User: Which surface of the target, a DUF1492 domain-containing protein from Tissierellia, does this 67-residue minibinder cover?

Target: MNDKQLRKANFKLIELELYCYHENKRELELLRESIVEDTVYQEVSVQSGSTSDITANKAIKLVSSKEILELERRIRGIEEALNIIKLDEEKYRLLKMKYFERKYTDRWIWRELNISDRTFYRWRREIIEVAGSRLGWRV

Starting binder: MSEADEDFNELLDLIDEYLDEFLSGEFKRHRKEFARLYRAWQKNPNEEVAEEIRELIKEVKKLIKKK

Model: It covers a mostly helical face, where the target's Ala9, Leu13, Leu16, Tyr19 and Cys20 form a hydrophobic strip. Charged target residues border it, including Lys8, Lys12, Glu23, Glu27, Glu67 and Arg102. However plausible, all structures and binding effects here are computed rather than measured.

User: What does Lys28Tyr do to the binder?

Model: Lys28, in the binder's third helix, only grazes target Glu23 and Glu27. The mutant is predicted to bind worse, so the start remains the working design. The tyrosine hydrogen-bonds to target Glu27, but binder Asp13 loses its salt bridge to target Lys8. Removing a positive charge near acidic residues may be the cost.

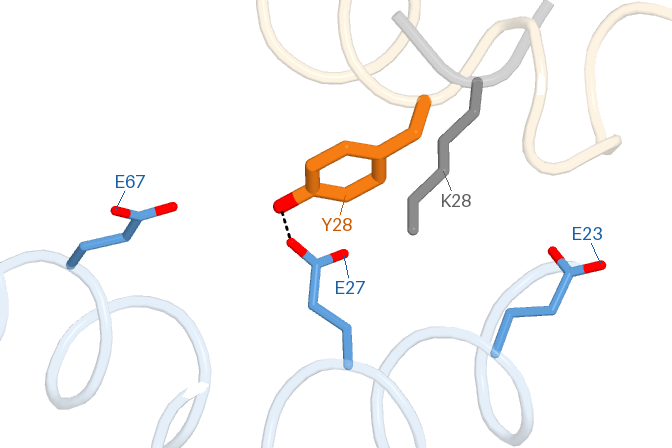
Lys28Tyr beside target Glu23, Glu27 and Glu67, with the old side chain gray, the new one orange and target residues blue. Only one of the repeated predictions is pictured each time, with dashes for its possible hydrogen bonds; the discussion ignores those that don't recur across predictions.

User: And Asp7Val + Lys28Ala + Lys32Arg?

Model: Asp7 has no lasting contact, Lys28 skims the acidic patch, and Lys32 forms salt bridges with target Glu27 and Glu67. Predicted binding is much weaker. Arg32 keeps both bridges, but those from binder Asp13 to target Lys8 and binder Arg31 to target Glu23 disappear. Those losses may matter, though no single mutation can be blamed.

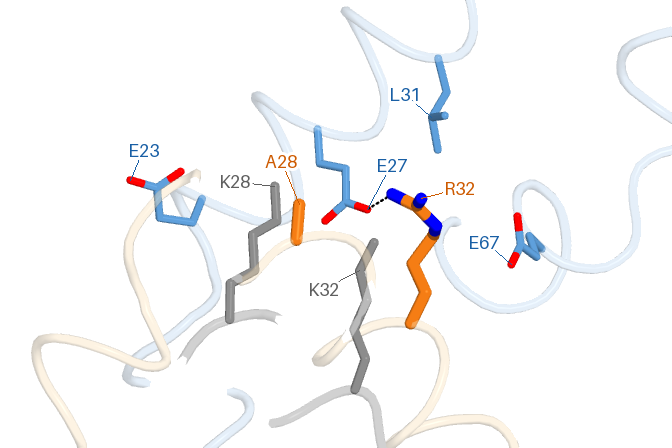
Lys32Arg and Lys28Ala with target Glu23, Glu27, Leu31 and Glu67.

User: What about Leu12Phe + Phe22Arg + Phe34Ile?

Model: Leu12 rests against target Lys8, Ala9 and Lys12, Phe22 against target Leu16, and Phe34 against target Leu13 and Leu16. The predicted effect is strongly negative. No reliable bound arrangement emerges, perhaps because packing changes on all three binder helices while a charge arrives at the hydrophobic strip.

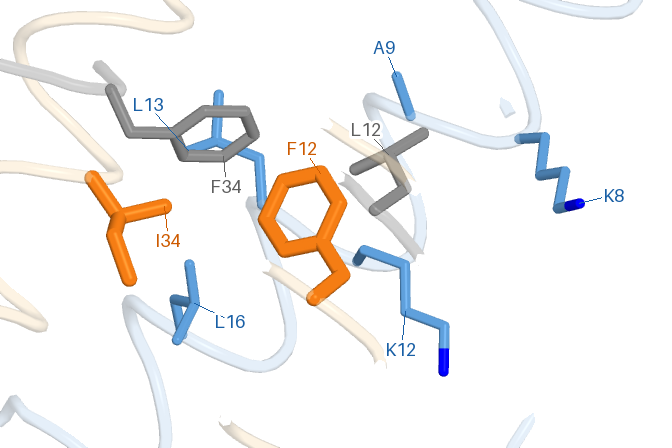
Leu12Phe and Phe34Ile with target Lys8, Ala9, Lys12, Leu13 and Leu16.

User: How does Met1Phe fare?

Model: The binder's Met1, in a terminal loop, touches target Gln5. Predicted binding is essentially unchanged, and the mutation is not kept. Phenylalanine finds no stable partner, suggesting that the original contact contributes little.

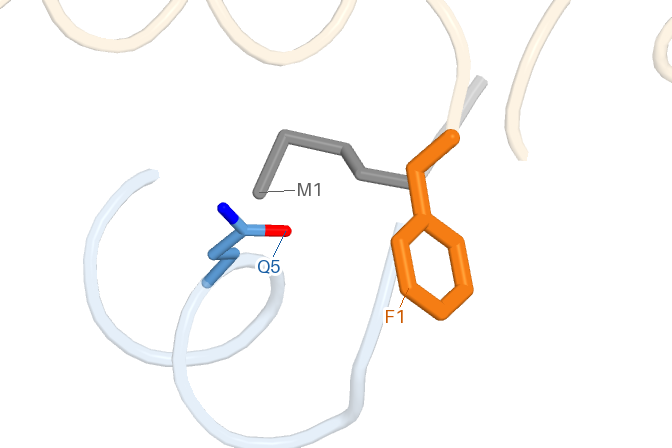
Met1Phe near target Gln5.

User: What happens with Leu23Ala + Lys32Leu?

Model: Leu23, in the second helix, lies against target Tyr19 and Arg102, while Lys32 pairs with target Glu27 and Glu67. This step is expected to hurt. Both replacements only brush the target. Alanine is probably too short to fill the space, and leucine cannot form salt bridges.

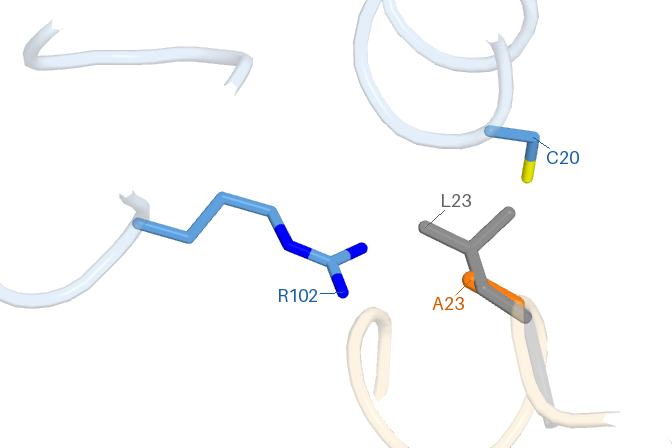
Leu23Ala near target Cys20 and Arg102, with the old binder overlaid on the new pose.

User: And Leu23Val alone?

Model: It replaces the same leucine on target Tyr19 and Arg102. The mutant is predicted to bind better and becomes the working design. Valine keeps both contacts and adds target Cys20, so its compact, branched shape may fit more snugly. Binder Lys28 takes over the salt bridge to target Glu23 from binder Arg31, which replaces binder Phe22 against target Leu16.

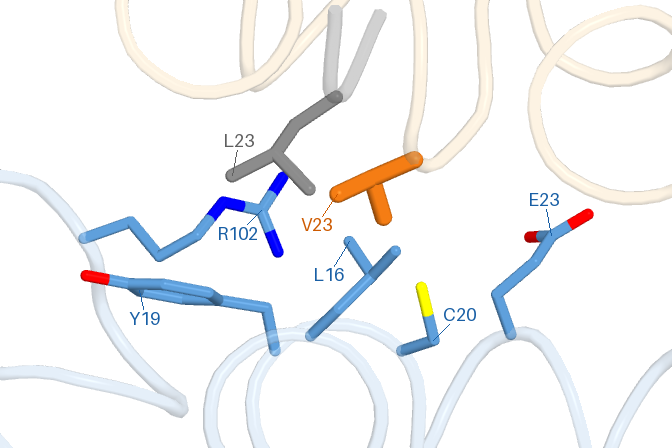
Leu23Val among target Leu16, Tyr19, Cys20, Glu23 and Arg102.

User: From there, what does Asp5Gln + Lys28Tyr do?

Model: Asp5 touches target Met1 and Gln5, and Lys28 now pairs with target Glu23. The result is inferior by the score. The binder shifts, its Gln5 loses hold, and its Tyr28 meets target Glu27 and Leu71 while hydrogen-bonding to Glu67. These contacts apparently fail to repay what is lost, consistent with the earlier tyrosine result.

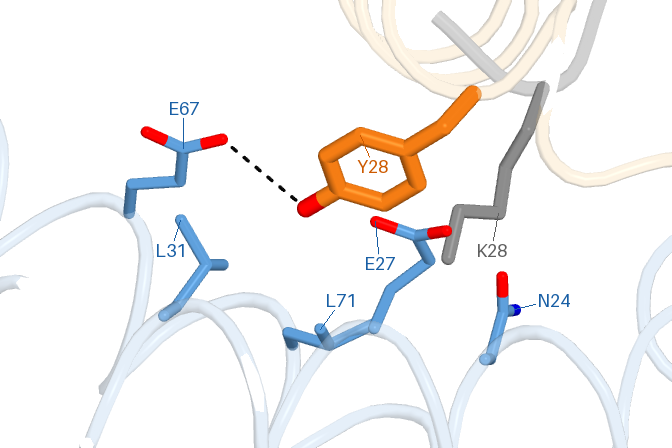
Lys28Tyr near target Glu27, Glu67 and Leu71, with the old binder overlaid on the new pose.

User: How about Leu19Tyr + Lys28Pro + Arg39Lys?

Model: Leu19 leans on target Tyr19, Lys28 bridges to target Glu23, and Arg39 lies on target Trp137, near the like-charged target Arg74. Predicted binding is far weaker, with no dependable placement. Proline may disrupt the third helix, and the added tyrosine may crowd the interface.

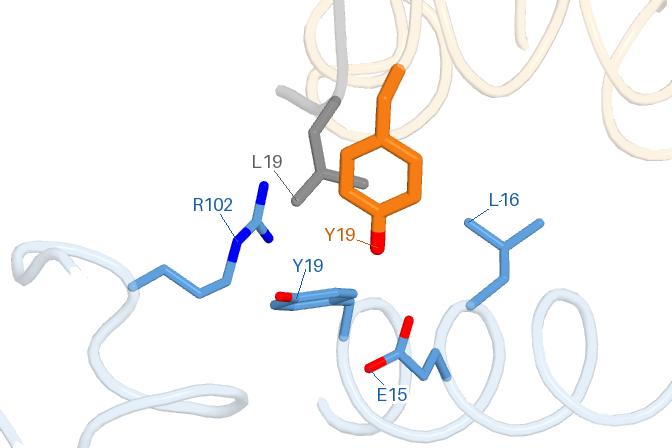
Leu19Tyr with target Glu15, Leu16, Tyr19 and Arg102.

User: What does Lys32Pro do by itself?

Model: Lys32 holds a salt bridge to target Glu27. The mutation is expected to hurt badly. Proline makes no lasting contact, and binder Arg31, Tyr38 and Arg39 each lose a packing partner, although binder Trp41 gains contacts. Lacking both charge and a backbone amide hydrogen, proline probably distorts the helix as well as removing the bridge.

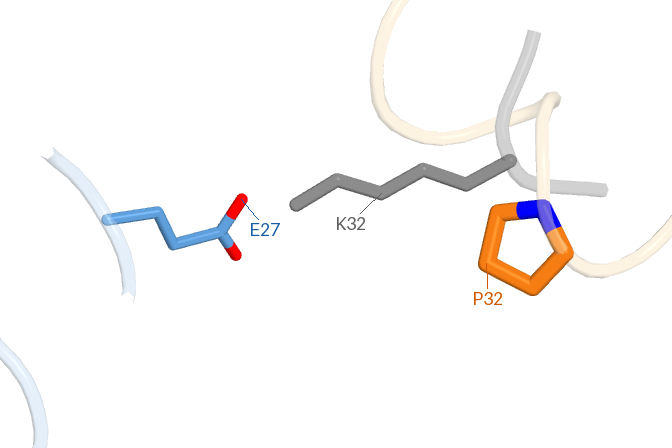
Lys32Pro opposite target Glu27.

User: And Asp20Phe + Val23Asn?

Model: Asp20 forms a salt bridge with target Arg102, and Val23 nestles among target Tyr19, Cys20 and Arg102. This variant is predicted to bind far worse and cannot be placed with confidence. Losing a charge pair while putting a polar amide in a greasy site is a likely explanation.

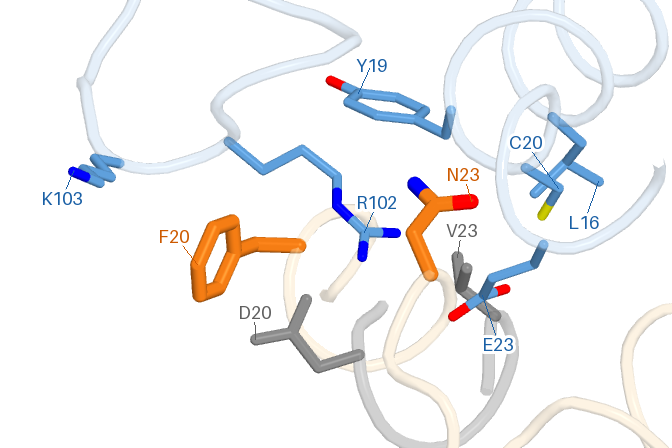
Val23Asn and Asp20Phe with target Tyr19, Cys20, Arg102 and Lys103.

User: What comes of Asp5Ser + Leu19Val + Lys28Arg?

Model: Asp5 contacts target Met1 and Gln5, Leu19 meets target Tyr19, and Lys28 pairs with target Glu23. The predicted effect is negative. Val19 retains its partner, but Ser5 hardly reaches the target, and Arg28 rests on target Glu27 without a salt bridge. Binder Arg31 also leaves target Leu16 and Cys20, so several small losses may add up.

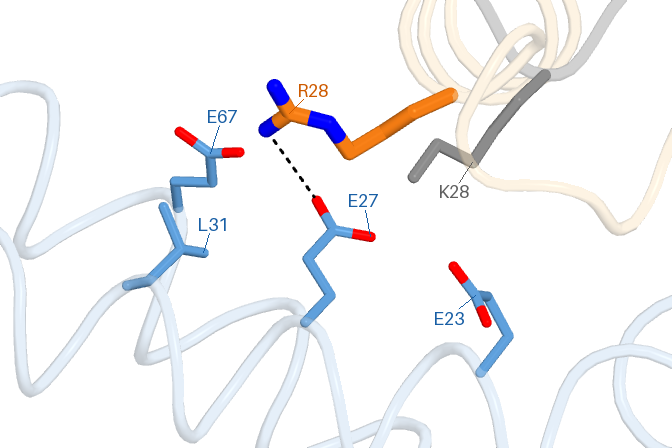
Lys28Arg with target Glu23, Glu27, Leu31 and Glu67.

User: What about Leu19Val + Val23Phe?

Model: Both old residues touch target Tyr19, and Val23 also meets target Cys20 and Arg102. By the score, the pair is far inferior, and no trustworthy complex appears. Since Val19 allowed docking in the previous step, the bulky phenylalanine is the likelier cause.

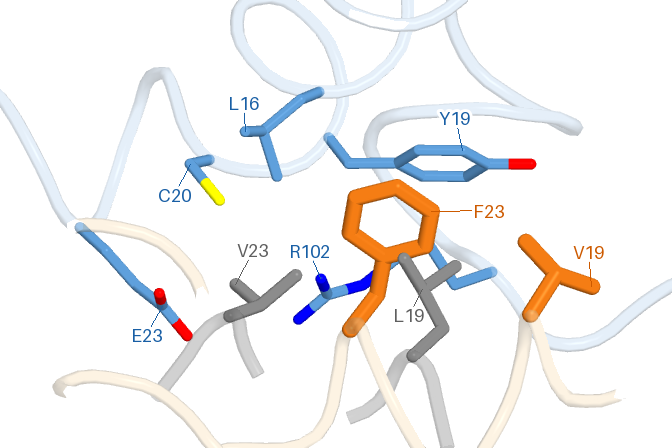
Val23Phe and Leu19Val with target Leu16, Tyr19, Cys20 and Arg102.

User: And Leu19Tyr + Gln42Lys?

Model: Leu19 sits against target Tyr19, while Gln42 touches target Leu6 and hydrogen-bonds to target Asn10. Predicted binding is much weaker, and the binder's position is uncertain. Tyrosine may be too large here, or lysine may be a poor substitute for the amide; this step cannot separate them.

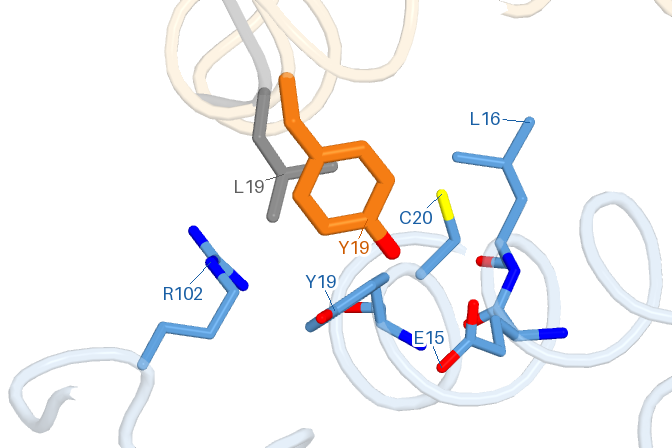
Leu19Tyr near target Leu16, Tyr19 and Arg102, with the variant overlaid on the earlier design's pose.

User: How does Asp5Leu + Arg31Trp + Tyr38Trp fare?

Model: Asp5 touches target Met1 and Gln5, and Arg31 lies on target Leu16 and Cys20. Tyr38 contacts target Met1, Ala9 and Leu13, hydrogen-bonding to the target's Asn10 and Leu6 backbone. The combination is expected to hurt greatly. All the replacements find packing partners, with Trp31 reaching target Leu13 and Trp38 reaching target Trp137, but the tyrosine's hydrogen bonds vanish. Extra hydrophobic bulk seemingly cannot replace them.

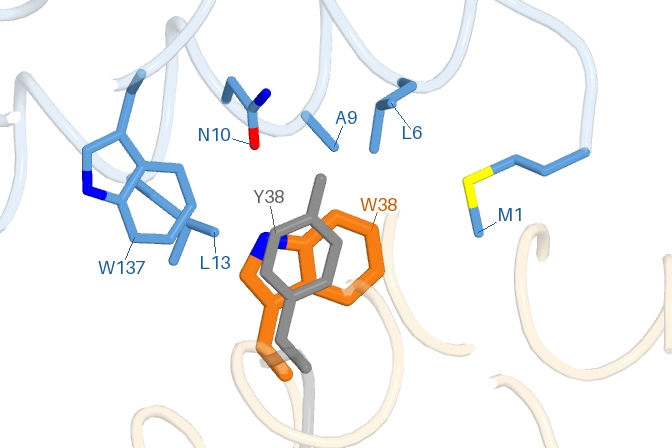
Tyr38Trp among target Leu6, Ala9, Asn10, Leu13 and Trp137.

User: What does Val23Met + Arg31Asn do?

Model: Val23 contacts target Tyr19, Cys20 and Arg102, and Arg31 covers target Leu16 and Cys20. The predicted effect is sharply negative, with no credible docking. Methionine may fit poorly, while the short asparagine may leave the hydrophobic strip exposed.

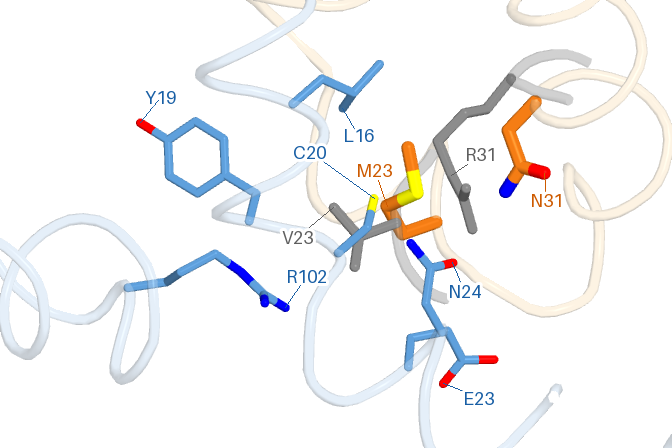
Val23Met and Arg31Asn near target Leu16, Tyr19, Cys20 and Arg102, with the variant overlaid on the earlier design's pose.

User: And Lys32Arg + Ala35Val?

Model: Lys32 pairs with target Glu27, and Ala35, a helical turn along, has no regular partner. Predicted binding is stronger, so both mutations join the working design. Arg32 keeps the bridge and also lies against that glutamate, while Val35 reaches target Arg74. Elsewhere, binder Asp13 pairs with target Lys12, binder Arg31 hydrogen-bonds to target Asn24, and binder Phe34 meets target Leu16. Closer packing is a plausible cause, though neither mutation is isolated.

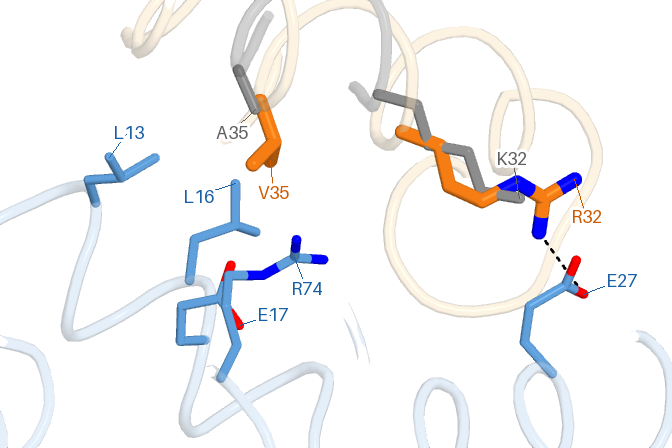
Lys32Arg and Ala35Val with target Leu13, Leu16, Glu17, Glu27 and Arg74.

User: What about Phe8Met + Asn9Phe + Val23Ile?

Model: Phe8 and Asn9, in the first helix, make no persistent contact, while Val23 touches target Tyr19, Cys20 and Arg102. The variant is predicted to bind better, and all three mutations carry forward. Met8 stays unengaged, Phe9 covers target Met1, Gln5 and Ala9, and Ile23 retains target Cys20 and Arg102. Binder Phe22 returns to target Leu16, although binder Lys28 loses its salt bridge. The new aromatic packing may explain the gain, but the credit cannot be divided.

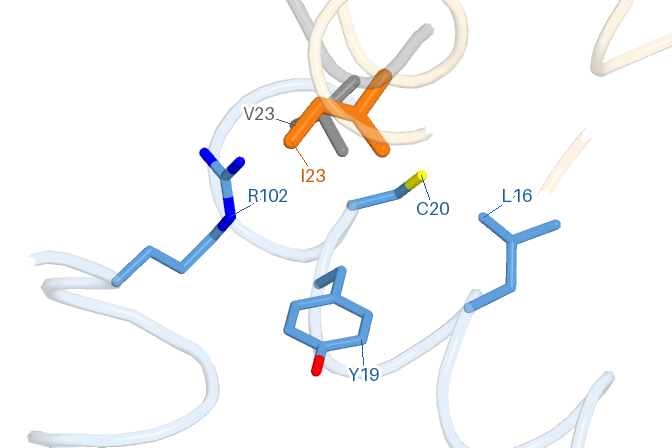
Val23Ile with target Leu16, Tyr19, Cys20 and Arg102.

User: How does Phe22Gln fare?

Model: Phe22 rests on target Leu16. The mutant is far inferior by the score and has no reliable placement. Polar glutamine probably cannot replace the ring against that leucine, and may also loosen the binder's own core.

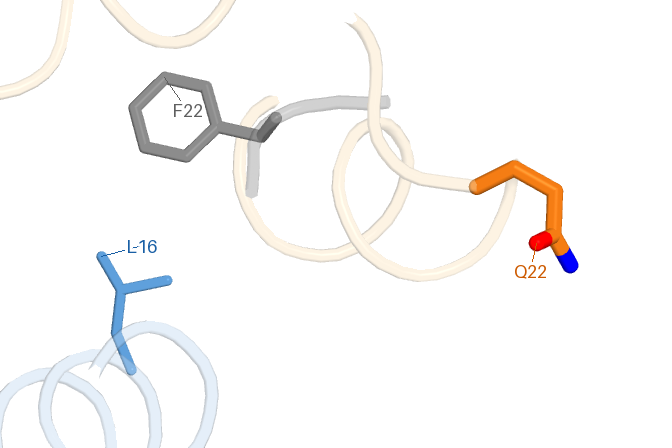
Phe22Gln near target Leu16, with the variant overlaid on the earlier design's pose.

User: Which design comes out best overall?

Model: The one carrying Phe8Met + Asn9Phe + Leu23Ile + Lys32Arg + Ala35Val. It is predicted to bind far better than the start, with a confidently modelled interface.

Final binder: MSEADEDMFELLDLIDEYLDEFISGEFKRHRREFVRLYRAWQKNPNEEVAEEIRELIKEVKKLIKKK

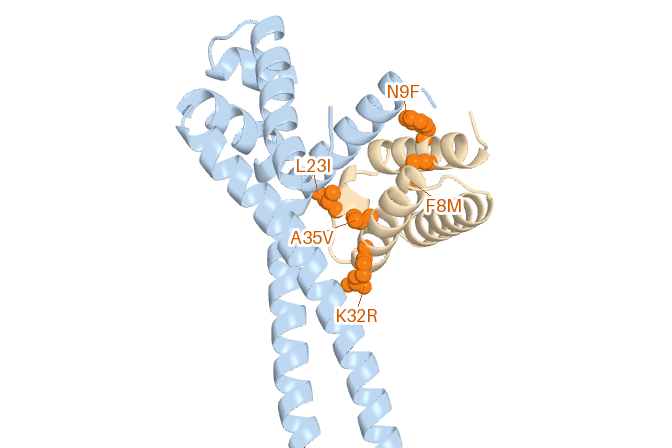
The whole final complex, with the target pale blue, the binder pale orange and side chains that differ from the start as orange spheres.

User: So what does this target want from a binder?

Model: The predictions favor hydrophobic cover along the target's strip, supplied by binder Phe9, Leu12, Leu19, Phe22 and Phe34, with Trp41 near the target's amino terminus. Binder position 23 suits a compact, beta-branched side chain: valine has direct support, and isoleucine appears in a favorable combination. Binder Tyr38 and Gln42 provide hydrogen bonds to target Asn10, and binder Val35 adds packing against target Arg74.

Around the rim, they favor complementary charges: binder Asp20 facing target Arg102, binder Lys28 and Arg32 facing the target's Glu27 and Glu67 patch, and binder Arg39 facing target Glu70.

They argue against proline in the binder's third helix, tyrosine at its position 28 and a polar residue at 22. More tentatively, since these mutations come only in combinations, they disfavor tyrosine at 19, tiny, polar, long or aromatic residues at 23, and giving up the hydrogen bonds of Tyr38 for bulk.